Scientist: The target is a bacterial CENP-V/GFA domain-containing protein.

Its sequence: MIAATCHCGAVRVEVPRKPRSLTNCNCSICRRYGTLWAYYKASEVRVSAAPGATSDYAWGDRRLRFVRCNICACITHWEHILPAASSRVGVNARNFEPESLGPVRIRLLDGASTWKYLG

The starting binder: GRLSEMTIMAIMPDWDELLEARREFGLSEEMIDAELRETAESFGLSEEERRELRRYFEDLFEQ

Structure prediction before any mutation:
């Protein structure tokens, strides 16, 4: 497992392998958060935090919640509010130590308008 | 309702991979429909949202 943590260390997210690529989405919420998403099945991600250590935010169709640390405000991941067996989790890859991922391709997603990966 | 930016951000990695596979290997309409059903179940998409996503996929593939 490879671990990411928020800045203060209160929230830890573990994934089973390096992501093949990272998504830089330009949609309204993603550009404000400045996040780079790594996608995994929910069943393969382990999130460790004490009760009450996180808060979330949902907007629009309210299908997803964006999770943040209550101490340092880092966005750690998003997940489905009502998950199914096949549901994914988006892990904020900015929270990995750079050495743990090494070089990873970053892909721009135009989520705000065309819904296409650019380039 | 229409698909939100947040839902699109969550869907598109899988759908981009599906689009590439269709271009390289010629995936059947049945396989595409199965992926759409799985996505619709995972996100609780309405029938209108399913049509929007299907239309988007077909338009993107034809470019």
């Amino acid at each position: 497992m490879i671990a990411a943590t928020c800045h203060c260390g209160a929230v830890r997210v573990e994934v089973p392998r390096k992501p093949r690529s990272l998504t830089n989405c330009n949609c309204s919420i993603c550009r404000r958060y400045g996040t780079l998403w790594a996608y995994y099945k929910a069943s393969e991600v382990r999130v460790s935090a004490a009760p009450g250590a996180t808060s979330d935010y949902a907007w629009g169709d309210r299908r997803l919640r964006f999770v943040r640390c209550n101490i340092c405000a880092c966005i750690t991941h998003w997940e489905h509010i009502l998950p199914a067996a096949s549901s994914r989790v988006g892990v904020n890859a900015r929270n990995f130590e750079p050495e743990s991922l090494g070089p990873v391709r970053i892909r721009l997603l135009d989520g705000a308008s065309t819904w296409k990966y650019l380039g | 309702g229409r698909l939100s930016e947040m839902t699109i951000m969550a869907i598109m990695p899988d759908w981009d991979e599906l689009l590439e596979a269709r271009r390289e290997f010629g995936l059947s309409e049945e396989m595409i429909d199965a992926e759409l059903r799985e996505t619709a179940e995972s996100f609780g998409l309405s029938e209108e949202e399913r049509r929007e996503l299907r239309r988007y996929f077909e338009d993107l593939f034809e470019q």

Every structure and binding effect we discuss is computed, and none is measured. What does S42I+Y56L do to the binder?

Colleague: It leaves predicted affinity about the same, so the starting binder remains the working design. Binder S42 hydrogen-bonds to target H80 and S87, whereas isoleucine rests against target S86. Binder L56 still touches target W115, but lacks the hydroxyl that lets tyrosine bond to its backbone. Those hydrogen bonds appear replaceable.

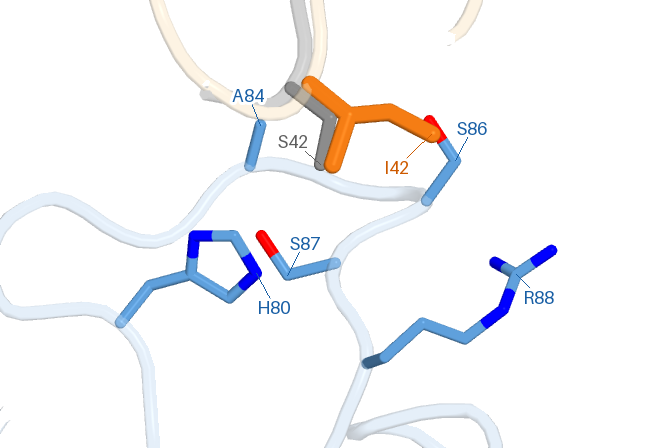
S42I near target H80, S86 and S87, with the old side chain gray, the new one orange and target residues blue. In every panel, a dashed line is a polar contact in that particular model; the discussion ignores those that don't recur across predictions.

Scientist: What about L3P+E20D?

Colleague: The calculation disfavors it, and neither edit is kept. Proline in the binder's opening loop meets target W115, as leucine does. In the first helix, the shorter D20 gives up a faint contact with target R107. Binder contacts with target S86 and S87 also disappear, so the cause is hard to place.

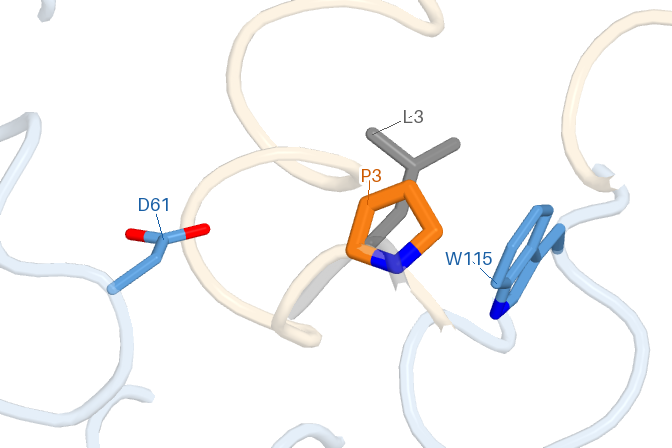
L3P beside target D61 and W115.

Scientist: And P13A+S42I?

Colleague: That is expected to enhance affinity, and it becomes the working design. Binder A13 keeps proline's contact with target Y39 and adds W78, while binder I42 trades its hydrogen bonds for contact with target A84. Alanine suits a helix better than proline and may help seat the first helix, though its effect isn't isolated.

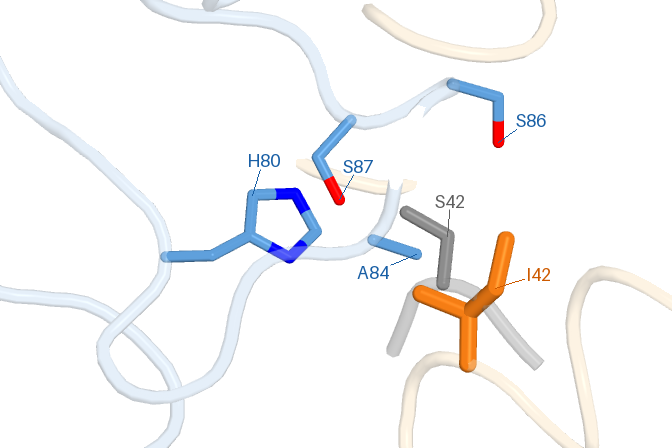
S42I among target H80, A84, S86 and S87.

Scientist: How does S4H+E5L fare?

Colleague: It is expected to reduce affinity, so it is dropped. Binder S4 hydrogen-bonds to target D61, and binder E5 to both the side chain and backbone of target S28. Histidine and leucine lie against target W59 and nearby residues but make none of those bonds. The start of the first helix seems to need polar anchoring.

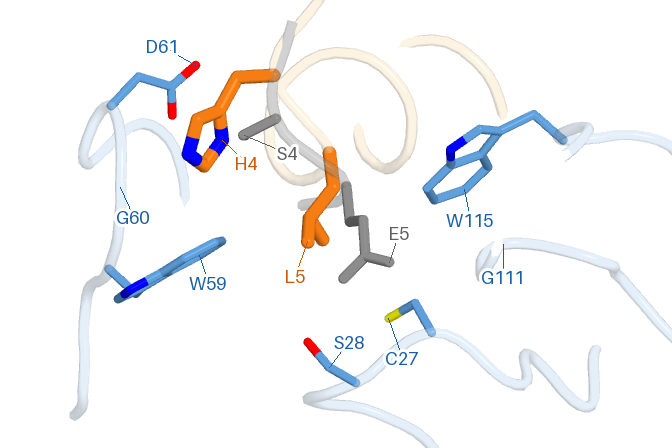
S4H+E5L with target C27, S28, W59, D61 and W115.

Scientist: What happens with L3P+E24R?

Colleague: Predicted affinity falls, and the working design stands. Binder position 3 only grazes the target with either residue, and position 24 has no stable contact before or after. The contacts don't explain the loss, although both designs containing L3P are disfavored.

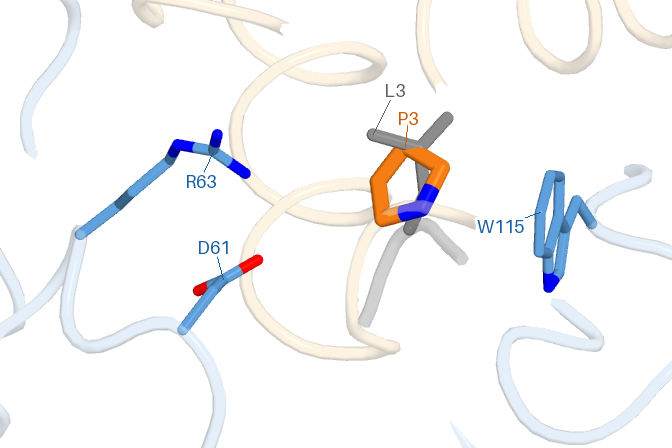
L3P near target D61, R63 and W115.

Scientist: What about E41A+Y56L?

Colleague: The calculation is essentially indifferent, so neither edit carries forward. Binder position 41, in the second helix, has no lasting target contact either way. In the third helix, L56 again touches target W115 without tyrosine's hydrogen bond, another sign that this bond is dispensable.

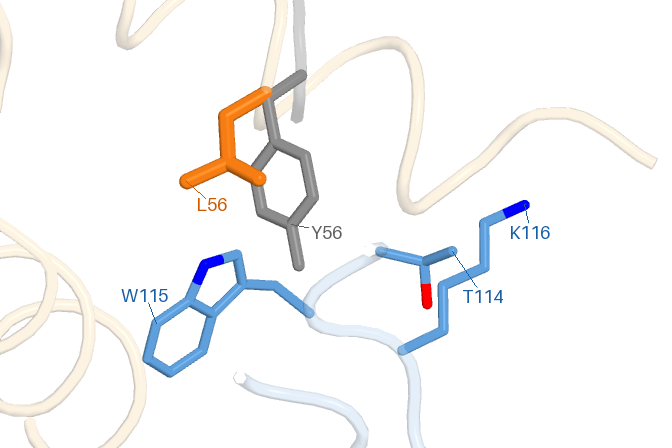
Y56L beside target T114, W115 and K116.

Scientist: And I8T+Y56L?

Colleague: This pair is favored by the calculation and becomes the working design. Both positions still touch target W115, and binder E5 and M9 now reach it too. The smaller threonine may let the first helix settle around that ring. The two neutral designs with Y56L point toward I8T, but each has another edit, so the credit stays uncertain.

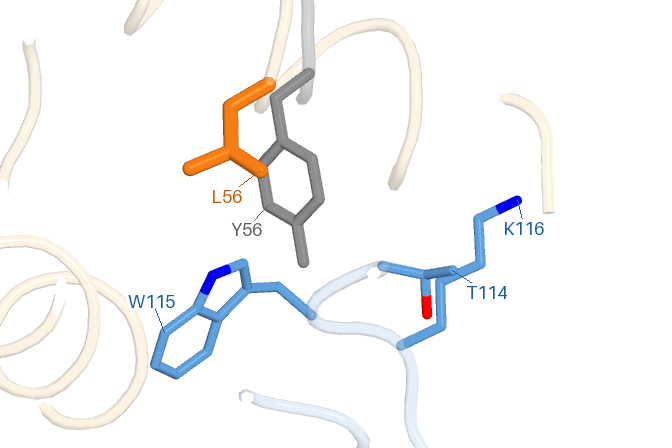
Y56L with target W115 and its neighbours T114 and K116.

Scientist: What does E49W+L60I do?

Colleague: It is expected to reduce affinity sharply and is discarded. Binder E49, in the third helix, forms a salt bridge with target R63, while tryptophan finds no stable partner. Binder position 60 shifts from target K116 to Y117, and binder M6 loses target I29 and F66. Losing the bridge may unsettle the wider interface.

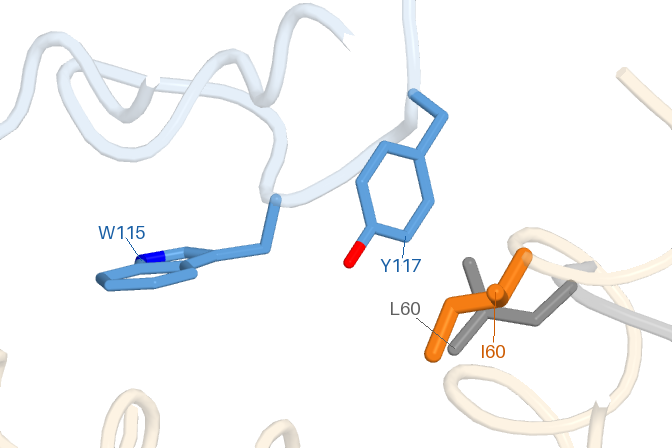
L60I near target W115 and Y117, with the old binder overlaid on the new pose.

Scientist: How about A10S+D14A?

Colleague: The calculation strongly disfavors it, so the working design stays. Binder A10 nestles against target L64 and W78, whereas serine hydrogen-bonds to target H80 instead. Binder A14 cannot make aspartate's hydrogen bond to the backbone of target R88. Plausibly, one edit puts a polar group in a greasy spot while the other removes a useful one.

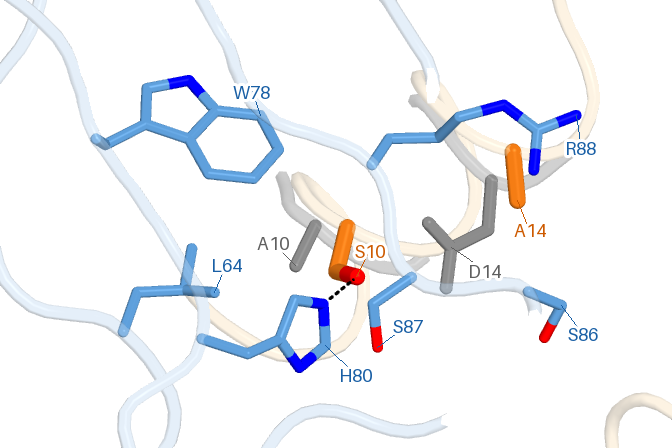
A10S+D14A with target L64, W78, H80 and R88.

Scientist: What comes of M6P+M31E?

Colleague: Affinity is expected to drop, and the pair is set aside. Binder M6 reaches across target I29, Y57, W59 and F66, while the compact proline touches W59 and L64. Binder position 31 has no lasting target contact either way. Lost hydrophobic contact could matter, but so could a new charge in the binder's second helix.

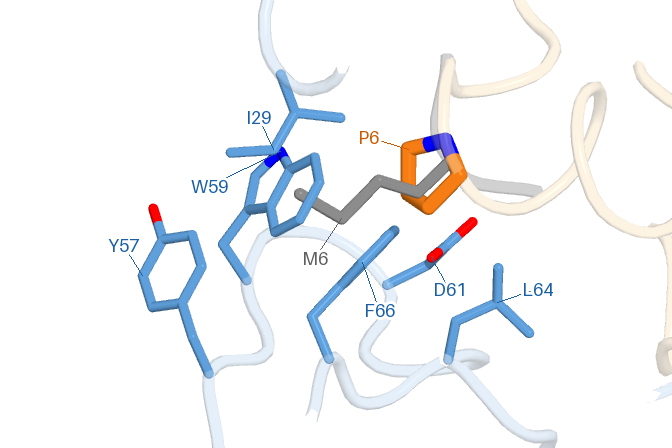
M6P among target I29, Y57, W59, L64 and F66.

Scientist: And M6P+D14Q+G44K+L45D?

Colleague: Together they are expected to enhance affinity, and all four enter the working design. Binder P6 makes the same trade as before, so proline is tolerable here. Binder Q14 lies against target R88 instead of bonding to its backbone. In the binder's loop, K44 loses glycine's backbone hydrogen bond to target R63, but D45 gains a salt bridge to that arginine, which leucine only brushes. The charge pairing may help, though no edit is isolated.

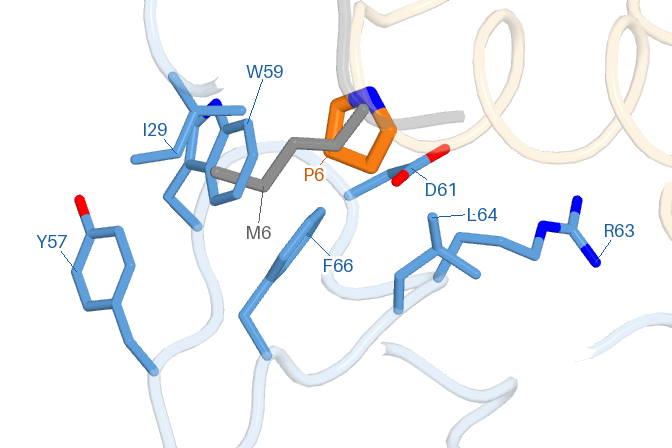
M6P with target I29, W59, R63, L64 and F66.

Scientist: What about T7W+E20Q?

Colleague: It is disfavored by the calculation and isn't kept. Binder T7 hydrogen-bonds to target D61 and R63, whereas tryptophan merely leans on R63. Binder E20 by now forms salt bridges with target R105 and R107. Glutamine still hydrogen-bonds in that patch but has no charge, so both edits appear to weaken polar pairing.

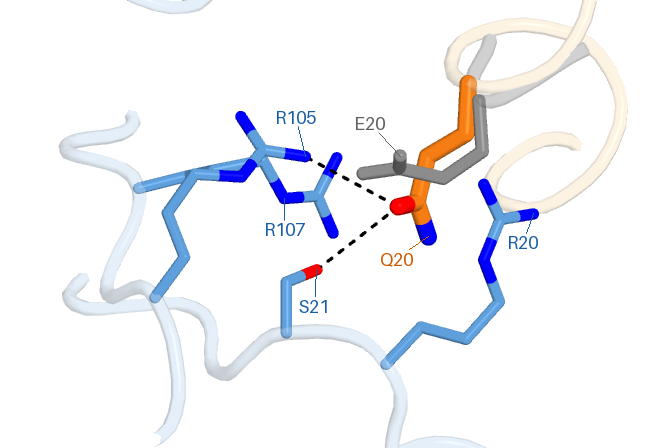
E20Q facing target R20, S21, R105 and R107.

Scientist: How does T8V+Q14W+D16F+I42Y do?

Colleague: A large loss of affinity is predicted, so none carries forward. Binder F16 keeps contact with target Y39 but loses aspartate's salt bridge to target R107. Binder position 14 moves from target R88 to S86, and position 42 from target S86 to R63, H80 and A84. Binder V8 still meets target W115. Three new aromatic rings may suit this polar rim poorly, but the blame can't be divided.

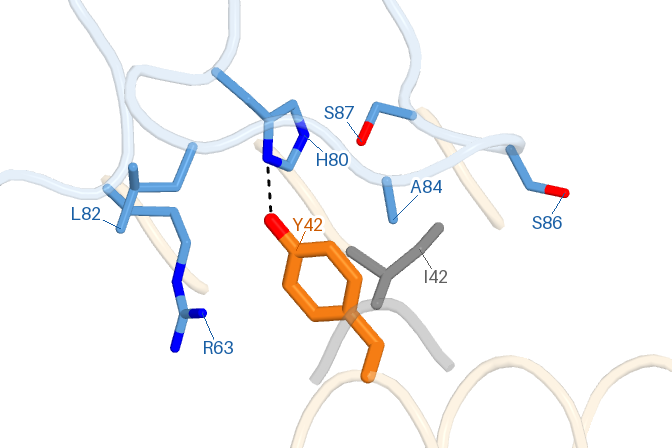
I42Y with target R63, H80, A84 and S86.

Scientist: And P6F+T8I?

Colleague: That is expected to reduce affinity, leaving the working design unchanged. Binder F6 adds contacts with target I29 and F66, and binder I8 stays on target W115. However, binder E5 loses a hydrogen bond to target S28 and its contact with W59. The added bulk may nudge that anchor out of place.

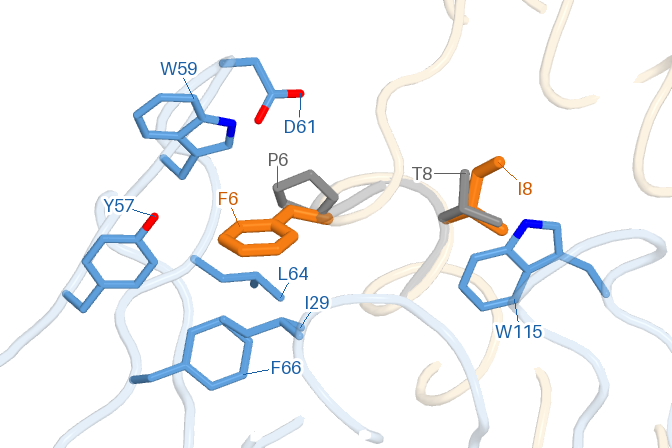
P6F+T8I among target I29, W59, L64, F66 and W115.

Scientist: What does K44G+D59A give?

Colleague: The calculation favors it, making it the working design. Binder position 44 has no stable target contact either way, but nearby I42 gains a backbone hydrogen bond to target R63 and contact with S87. Glycine's flexibility may let the loop settle. Binder A59 gives up a salt bridge with target K116, a loss this pair evidently absorbs.

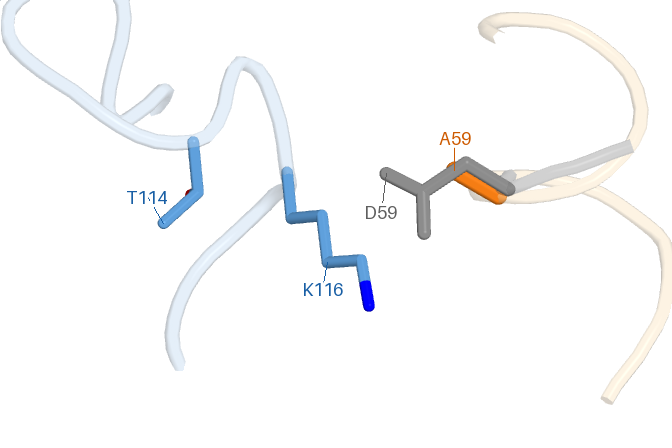
D59A near target T114 and K116.

Scientist: What about T8I+Q14D+E24R+I42A?

Colleague: It is strongly disfavored by the calculation and is dropped. Binder E24 now forms a salt bridge with target R20, so arginine puts like charges together. The shorter D14 scarcely reaches target R88, and binder A42 loses target S86, S87 and the bond to R63. Binder I8 retains target W115. Repulsion and lost contact probably both contribute.

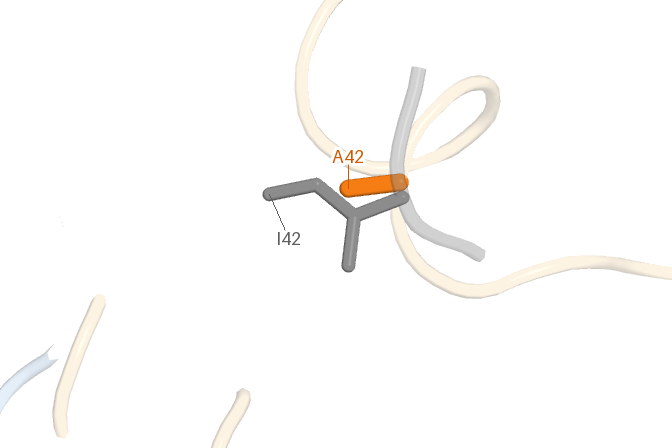
I42A, with the old binder overlaid on the new pose and no target residues drawn.

Scientist: And D16S+L56F?

Colleague: Those edits are expected to reduce affinity greatly, and neither is kept. Binder S16 replaces the salt bridge to target R107 with hydrogen bonds. Binder F56 presses on target W115, which leucine now only skims, and binder E5 loses some contact with target S28. Both designs lacking D16 fare much worse, suggesting that its charge matters, though neither changes it alone.

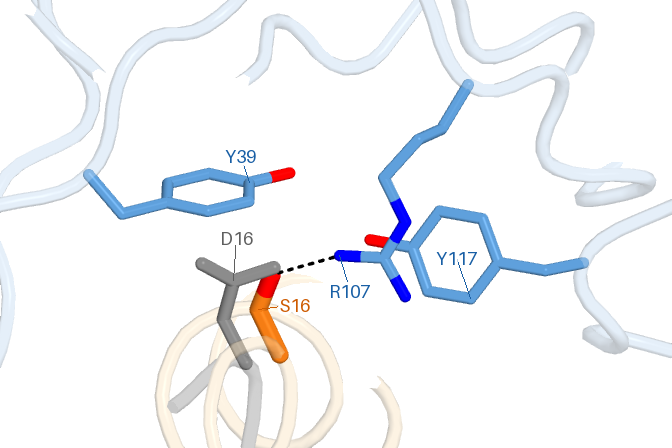
D16S beside target Y39, R107 and Y117.

Scientist: Which design is best overall, and what does this target want?

Colleague: The best carries M6P+I8T+P13A+D14Q+S42I+L45D+Y56L+D59A, with the original G44 restored. The calculation favors it far above the start, and its interface is predicted with confidence.

Its sequence: GRLSEPTTMAIMAQWDELLEARREFGLSEEMIDAELRETAEIFGDSEEERRELRRLFEALFEQ

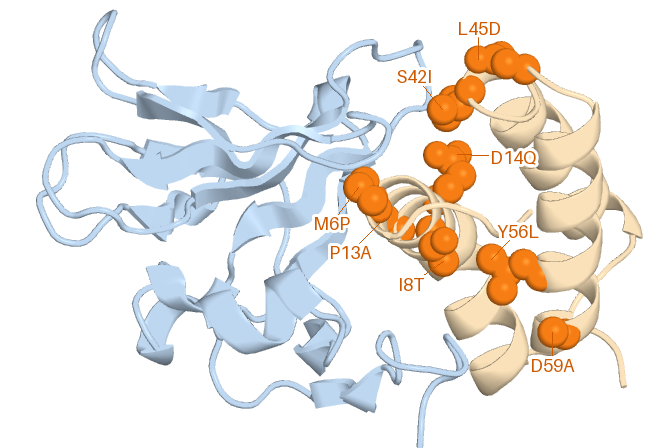
The whole final complex, with the target pale blue, the binder pale orange and side chains that differ from the start as orange spheres.

Colleague: The predictions favor a first helix that carries most of the interface on a compact, largely nonpolar face. Binder P6 meets target W59, binder A10 meets target L64, and binder A13 meets target Y39 and W78. Binder T8, M9 and M12 gather around target W115, with M9 also reaching target I29 and F66.

They also favor polar anchors at both ends of that helix. Binder S4, E5 and T7 hydrogen-bond to target S28, D61 and R63, while the acidic binder residues D16, E20 and E24 pair with target R107, R105 and R20. Target R88 takes binder Q14 and several glutamates. Farther along the binder, the favored arrangement has I42 against target S86 and S87, a flexible G44, and an acidic E49 facing target R63.

Since the edits come in groups, the cautions are inferences: avoid removing acids that face target arginines, trading the hydrogen-bonding anchors for hydrophobic bulk, or putting a polar side chain at binder position 10. Every design that introduces phenylalanine, tyrosine or tryptophan is disfavored, so the predictions point to close fit and matched charge over larger side chains.